Interviewer: A proline at the end of a long loop marks this site on nucleoside 2-deoxyribosyltransferase from Pseudomonadota.

The target is: MKTVYLAGPEVFLPDAIAVGAAKKDICARHGLTGLFPLDNVLDLAGLSPPEAGRAIFRANIALMRAADMVIANLTPFRGPGCDPGTAFEVGFMHALGKPVFAYANTALGHADRVAAFCGGTLERRADGRLIDREGLEVEDFGLIDNLMLDGAALDSGGFVSGPVDPTRRFTDLSLFMRCVEMAADAGQPR

The starting 88-residue minibinder is: SEEDELLKELREYAENGNTDKYKFSSLLKRASKEAKKGDPRFKEEFIKFMREMLNGGAASYFHKIILLSFIRVYLGLEVDDDFFKKDR

A model of the two together, with the target as the first chain:
């Protein structure tokens, strides 16, 4: 049975344990084993907070090395981009040559999200560059997120996105299920 | 008792919205020592506290992962649907 590292900001949700369990159940129903970071059995009681943080990091690295693939929730988190920890995990799995399946619970592409974050004010200059209020260039390749993330997913497992109910932005699992279906199909021998 | 005082400190930490991660780590270190003594009443009360903190939505990521460490390593329990149900 193939294993899937479940990357995303769900560990920060109030209902993180329940959402992780739902993701693992969806994986199991498709013949996959989901590895959720909160499932790690770690002895942290004797560690200072920075030491505990590093222990969690090492445990997540070990999970990713053991997993066959990653499904990454790249839904915008605390800004126009995804969770930076999840971005790291995508890069790590890509470097190991493992397939990246990604999803984002948003209808907006990257540039549109930056525009919305900046209050809708972006300047398109004569040379074609798109500039925010601070004079910083905005990436404008028609991609869902940063080209490094889109590239890692599109060159392997795939990247799906779409609108969801805003009250379920991080808990809607319909696009996650599509990633699981794609991952399960990719693992089928022919 | 030492166990009663520890449980009181843990409850006061949570009720006051305390975010001092060093204090929380210290409290859980003490709790692991008490848990090794095997008192069923302490275990039951601590499980109740942890269940409430994990379910309440107030626990930060740090608090959740430290609590899960204690449940799995020192109490030897699985965190599943049965863990969140009360004993009869």
């Amino acid at each position: 049975m193939k294993t899937v590292y479940l990357a995303g900001p769900e560990v920060f949700l109030p209902d993180a344990i329940a959402v992780g369990a739902a993701k693992k159940d969806i994986c199991a129903r498709h013949g996959l084993t989901g590895l959720f970071p909160l499932d790690n059995v770690l002895d942290l009681a004797g560690l200072s907070p920075p030491e505990a943080g590093r222990a969690i990091f090492r445990a997540n690295i070990a999970l990713m090395r053991a997993a066959d693939m990653v499904i990454a929730n790249l839904t915008p988190f605390r800004g126009p981009g995804c969770d930076p920890g999840t971005a790291f995990e995508v890069g790590f799995m890509h470097a190991l040559g493992k397939p990246v399946f990604a999803y984002a619970n948003t209808a907006l592409g990257h540039a549109d999200r930056v525009a919305a974050f900046c209050g809708g004010t972006l300047e398109r200059r004569a040379d074609g560059r798109l500039i925010d209020r601070e004079g910083l260039e905005v990436e404008d390749f028609g991609l869902i997120d940063n080209l490094m993330l889109d590239g890692a997913a599109l060159d392997s497992g795939g990247f799906v996105s779409g609108p969801v109910d805003p009250t379920r932005r991080f808990t809607d699992l319909s696009l996650f299920m599509r990633c699981v279906e794609m991952a399960a199909d990719a693992g089928q021998p022919r | 008792s030492e166990e009663d005082e520890l449980l009181k400190e843990l409850r006061e930490y949570a009720e006051n919205g305390n975010t001092d991660k060093y204090k929380f780590s210290s409290l859980l270190k003490r709790a692991s020592k008490e848990a090794k003594k095997g008192d069923p009443r302490f275990k039951e009360e601590f499980i109740k506290f942890m269940r409430e903190m994990l379910n309440g939505g107030a626990a930060s990521y740090f608090h959740k992962i430290i609590l899960l460490s204690f449940i799995r390593v020192y109490l030897g329990l699985e965190v599943d649907d049965d863990f969140f149900k009360k004993d009869r």

How do they meet?

Designer: Binder helices 2 and 4 both touch that proline, Pro49, and helix 4 also follows the target loop. All structures and binding outcomes here are computed, not measured. Each trial alters the best binder so far, called the reference.

Interviewer: I65F replaces an isoleucine resting on target Leu38 and Ile56. I need a binder at least as good as the reference. Does this clear that bar?

Designer: No, it is predicted to fall short. No reliable pose emerges, but a rigid ring may be too bulky here.

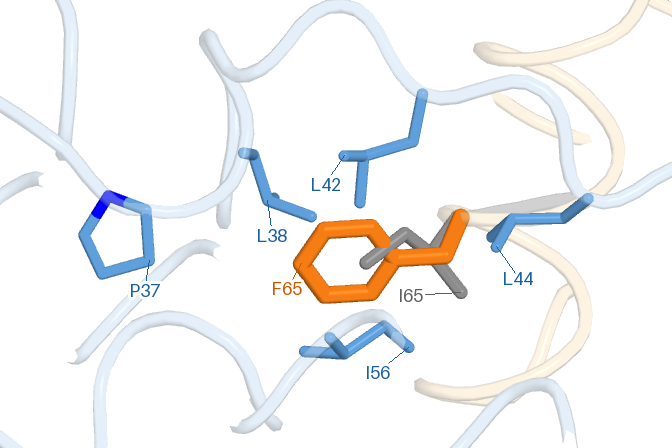
I65F near target Leu38 and Ile56, with the old side chain gray, the new one orange and target residues blue. Throughout, dashed lines are the polar contacts of just the one model drawn; the text follows the consensus of the predictions, so the two can differ.

Interviewer: S69Y replaces a serine that hydrogen-bonds to the target backbone at Leu42 and Leu44. Is it going to bind worse?

Designer: Yes, worse in the prediction. Its placement is uncertain; tyrosine probably cannot fit so close to the loop.

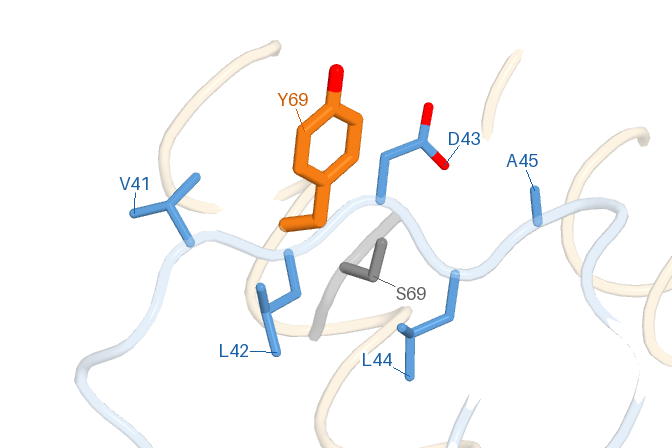
S69Y near target Leu42 and Leu44.

Interviewer: Y22W and F62I change residues touching target Pro49, and Y61L one touching target Val11, Phe12 and Leu38. Might this variant bind more poorly?

Designer: Yes, poorer binding is expected, with no dependable pose. Reshaping these aromatic residues may spoil the packing, though no single substitution can be blamed.

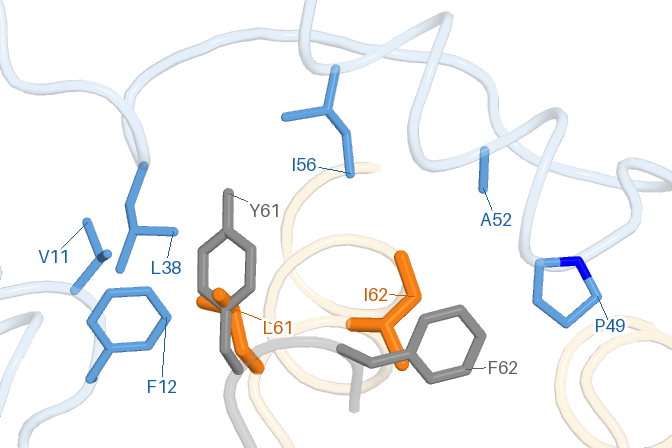
Y61L and F62I near target Phe12 and Pro49.

Interviewer: Take K29E, Y61Q and L68I. Binder Lys29 has no steady partner, Tyr61 covers the target's Phe12 patch, and Leu68 meets target Ile17 and Leu38. Does this match the reference?

Designer: No, it is predicted to fall far short. The geometry is unresolved, but glutamine may cover that hydrophobic patch poorly.

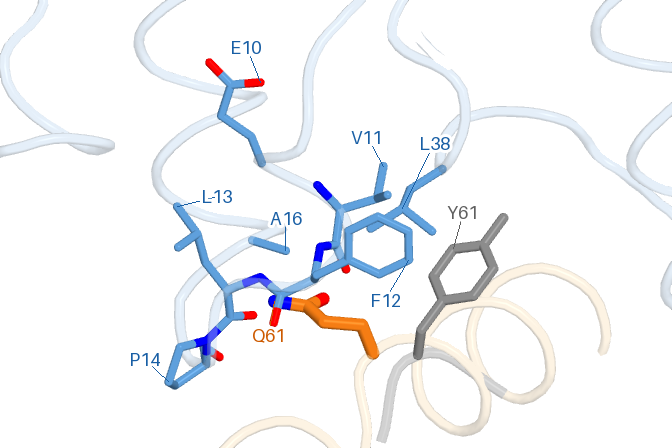
Y61Q laid onto the earlier pose, near target Val11, Phe12 and Leu38.

Interviewer: Y22L and F62L change the rings on target Pro49, while R72P replaces an arginine bonded to target Asp39 and nearby backbone. Will binding be worse?

Designer: Yes, computed binding is worse, and the pose unclear. Proline cannot form arginine's salt bridge and may distort helix 4.

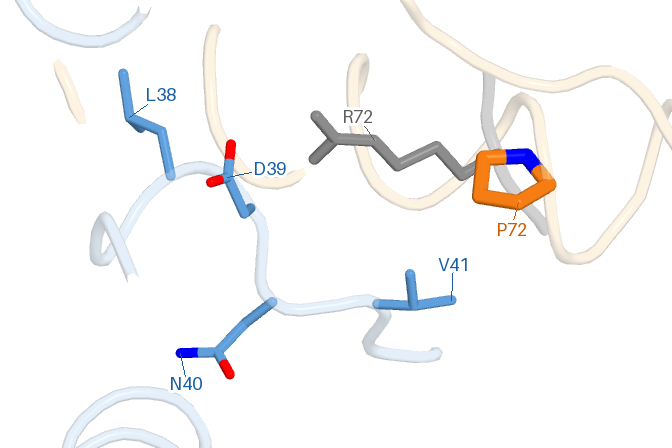
R72P near target Leu38, Asp39 and Asn40.

Interviewer: Consider M53Y, I65Y and V73L. The methionine lacks steady target contact, the isoleucine meets target Leu38 and Ile56, and the valine target Leu42 and Asp43. Might binding suffer?

Designer: Yes, much poorer binding is expected. Without a trustworthy pose, crowding at binder position 65 is only a guess.

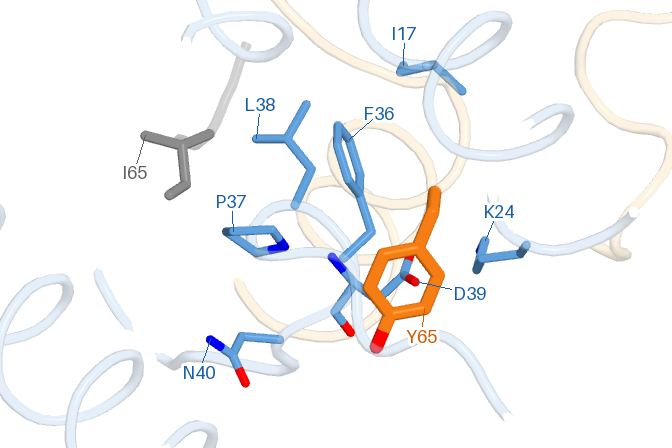
I65Y laid onto the earlier pose, near target Pro37 and Leu38.

Interviewer: V73K alone replaces that valine beside target Leu42 and Asp43. Does it clear the bar?

Designer: Yes, it is predicted to surpass it, and becomes the reference. Lysine lies against target Asp43, where its positive charge probably suits the acid, although no salt bridge appears. Binder Leu68 loses contact with target Leu38.

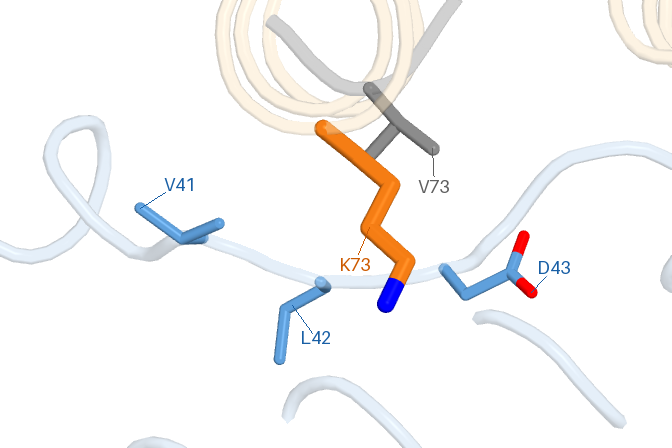
V73K near target Leu42 and Asp43.

Interviewer: Y22L replaces the helix 2 tyrosine lying on target Ser48 and Pro49. Is it going to bind worse?

Designer: No, about equally in the prediction, so the reference stays. Leucine keeps the same partners, suggesting that this packing needs no ring.

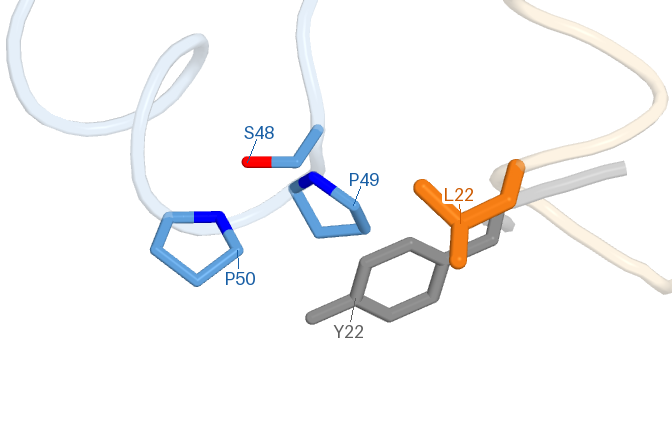
Y22L near target Ser48 and Pro49.

Interviewer: Now I65M, S69N and K73V. The isoleucine touches target Leu38, Leu44 and Ile56, the serine target Leu42 and Leu44, and the lysine target Asp43. Might this bind more poorly?

Designer: Yes, far poorer binding is expected, with no settled pose. Removing lysine presumably surrenders its gain, and flexible methionine may fit badly, but the effects cannot be separated.

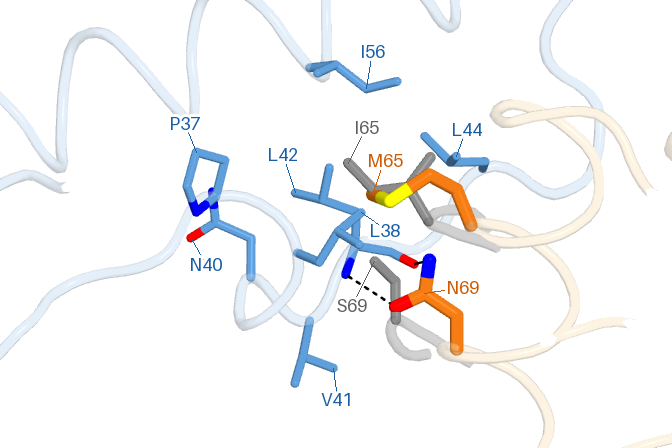
I65M and S69N near target Leu38, Leu42 and Leu44.

Interviewer: F62W, K64R and R72Y change, respectively, packing on target Pro49, hydrogen bonds to the target's Leu13 and Pro14 backbone, and the salt bridge to target Asp39. Does this measure up?

Designer: No, predicted binding falls far below the reference. The new contacts are uncertain; losing the charge and hydrogen bonds of binder Arg72 may contribute.

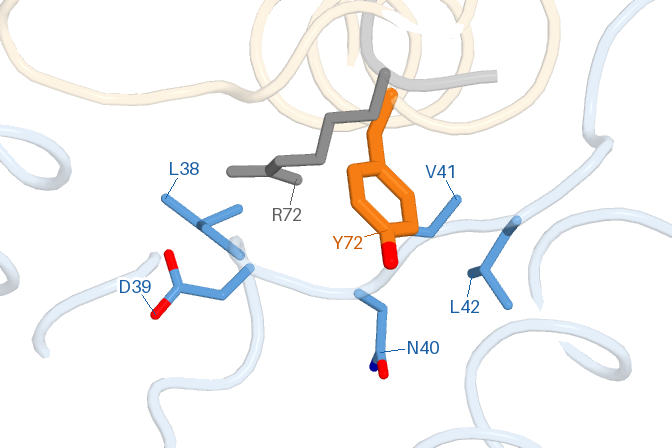
R72Y laid onto the earlier pose, near target Asp39 and Val41.

Interviewer: Take S25H, F62Y and Y74R. The serine touches target Gly46 and bonds to the Leu47 backbone, the phenylalanine meets target Pro49, and the tyrosine hydrogen-bonds to target Asp43. Will it bind worse?

Designer: Yes, far worse as modelled, with no convincing pose. Histidine may crowd the loop, or arginine may replace tyrosine's packing poorly despite its charge.

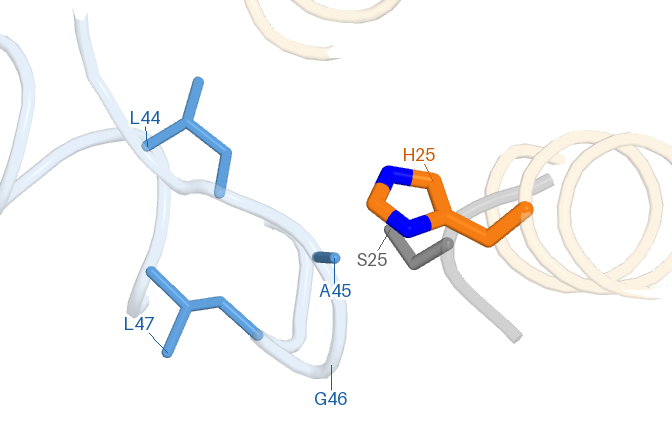
S25H near target Gly46 and Leu47.

Interviewer: F62W, R72W and Y74H alter the partners of target Pro49, Asp39 and Asp43, respectively. Should we expect poorer binding?

Designer: Yes, much poorer binding is expected. The arrangement is uncertain, but tryptophans add bulk, and both target aspartates may lose favorable bonds.

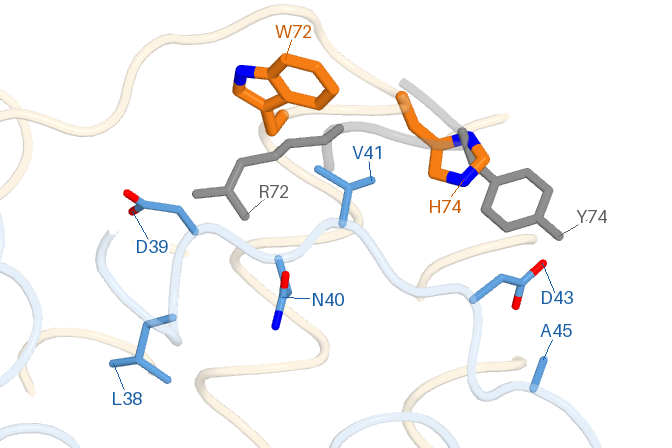
R72W and Y74H near target Asp39 and Asp43.

Interviewer: K21L replaces a lysine on target Pro49, while I71L and D81E change residues without steady target contacts. Does this reach the bar?

Designer: Yes, it is predicted to match the reference, which stays. Binder Leu21 still touches target Pro49, Glu81 reaches target Ala18, and Leu68 regains target Leu38. The added contacts bring no clear benefit.

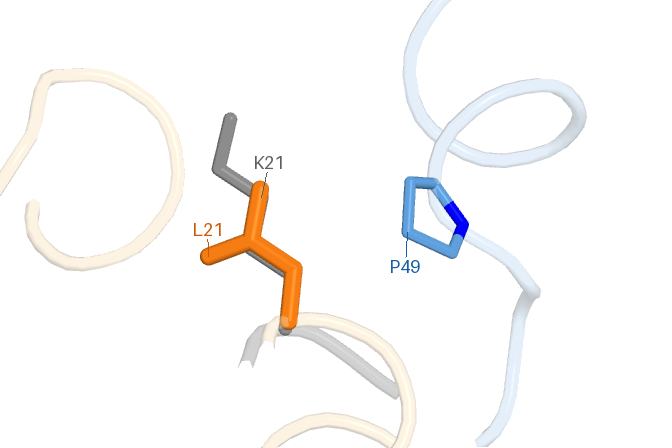
K21L near target Pro49.

Interviewer: Consider S25W, S69V and R72F. The first serine meets target Gly46 and Leu47, the second target Leu42 and Leu44, and the arginine the target's Asp39 region. Will binding be worse?

Designer: Yes, far worse by computation, with no reliable placement. These hydrophobic replacements probably sacrifice hydrogen bonds to the target backbone, and tryptophan may not fit.

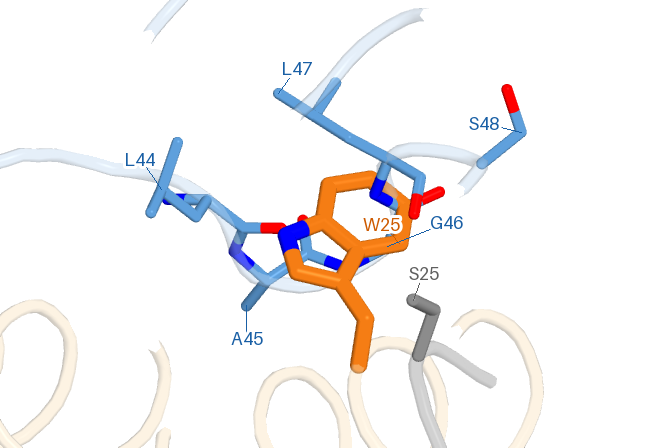
S25W laid onto the earlier pose, near target Gly46 and Leu47.

Interviewer: I65V shortens the side chain against target Leu38, Leu44 and Ile56. Might it bind more poorly?

Designer: No, predicted binding is similar, and the reference stays. Valine loses target Leu44 but keeps the others. Elsewhere, binder Leu54 reaches target Ile17, Leu68 meets target Leu38, and Ser69 hydrogen-bonds to target Asn40, perhaps compensating.

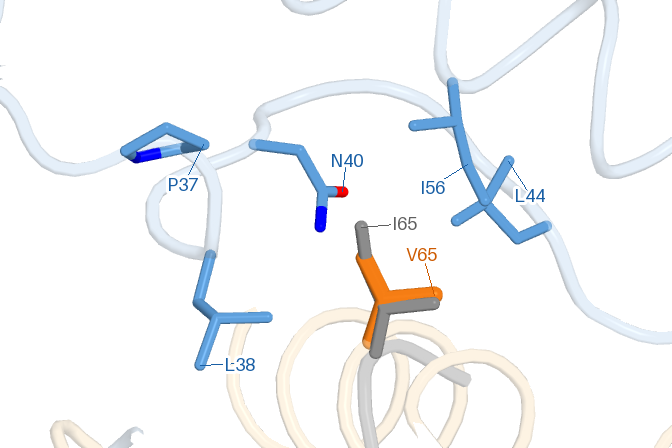
I65V near target Leu38, Leu44 and Ile56.

Interviewer: Now I66T, F70A and K73E. The isoleucine rests on target Leu44, the phenylalanine grazes target Ala45, and the lysine meets target Asp43. Is this at least as good?

Designer: No, it is predicted to fall far short, with no clear pose. Glutamate may repel target Asp43, while the other substitutions remove hydrophobic bulk.

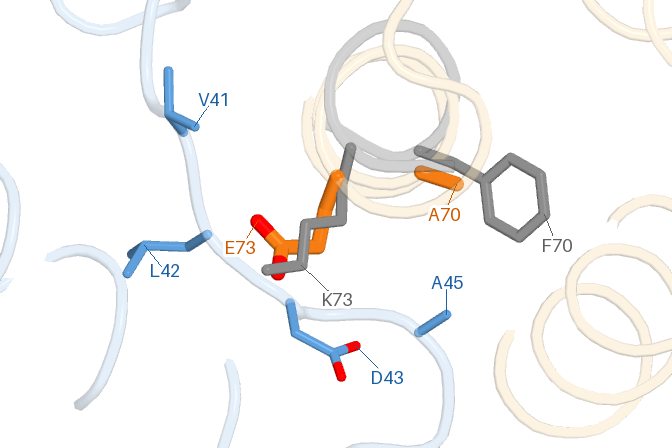
K73E and F70A near target Asp43 and Ala45.

Interviewer: Take I66V, S69N and D81E. The isoleucine touches target Leu44, the serine target Leu42 and Leu44, and the aspartate has no steady partner. Is this going to bind worse?

Designer: No, far better in the prediction, and it becomes the reference. Binder Asn69 keeps serine's packing and hydrogen-bonds to the target's Leu42 backbone, Val66 only brushes target Leu44, and Glu81 meets target Ala18.

Binder Tyr61 gains a hydrogen bond to the target's Val11 backbone, Phe62 reaches target Ser48, and Phe84 target Pro14. Binder Lys64, Ile65 and Leu68 lose contacts with target Leu13, Leu38 and Ile17, respectively. The binder may be settling into a better position. S69N and D81E each appear in earlier variants without a gain, so credit belongs to the combination.

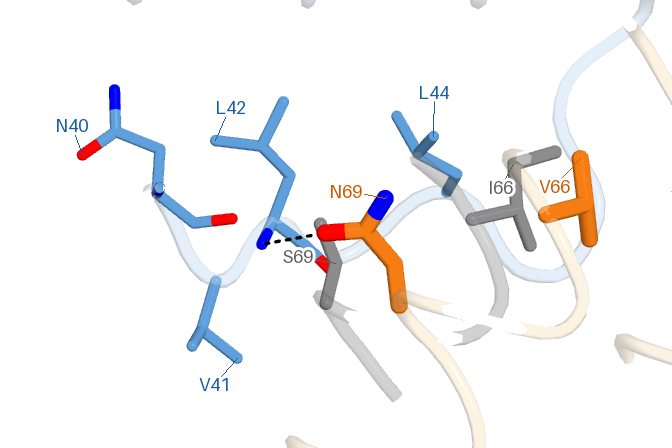
S69N and I66V near target Leu42 and Leu44.

Interviewer: Which design is best overall?

Designer: The one carrying I66V, S69N, V73K and D81E. It has a confidently modelled interface and is predicted to bind far better than the start.

Its sequence is: SEEDELLKELREYAENGNTDKYKFSSLLKRASKEAKKGDPRFKEEFIKFMREMLNGGAASYFHKIVLLNFIRKYLGLEVDEDFFKKDR

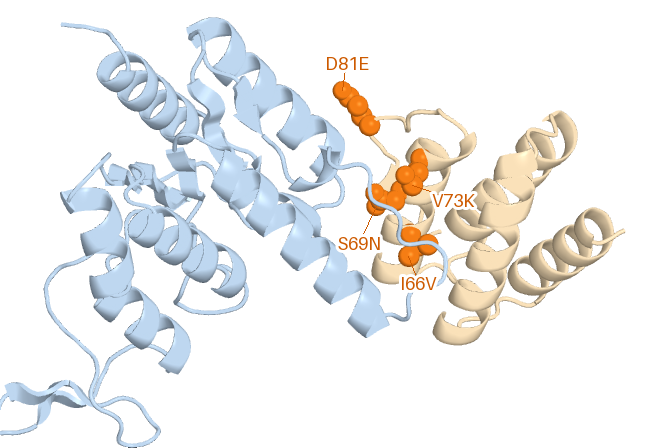
The final complex, with the target pale blue, the binder pale orange and side chains that differ from the start as orange spheres.

Interviewer: What does this target want from a binder?

Designer: The predictions favor hydrophobic packing on either side of polar contacts along the loop. Binder Tyr61 covers target Phe12, Phe84 lies on target Pro14, Ile17 and Leu38, and Phe62 and Tyr22 meet target Pro49. Leucine also serves at binder position 22.

Along the loop, they favor compact hydrogen-bonding side chains at binder Ser25 and Asn69, with Arg72 bonding to target backbone and Lys73 and Tyr74 beside target Asp43. Of these, only the lysine's benefit is isolated. Binder position 65 suits isoleucine or valine.

They disfavor rings at binder positions 65 and 69. Less certainly, since the evidence comes from combined substitutions, they also disfavor bulk at 25, an acid at 73, and replacing Tyr61, Phe62, Arg72 or Tyr74.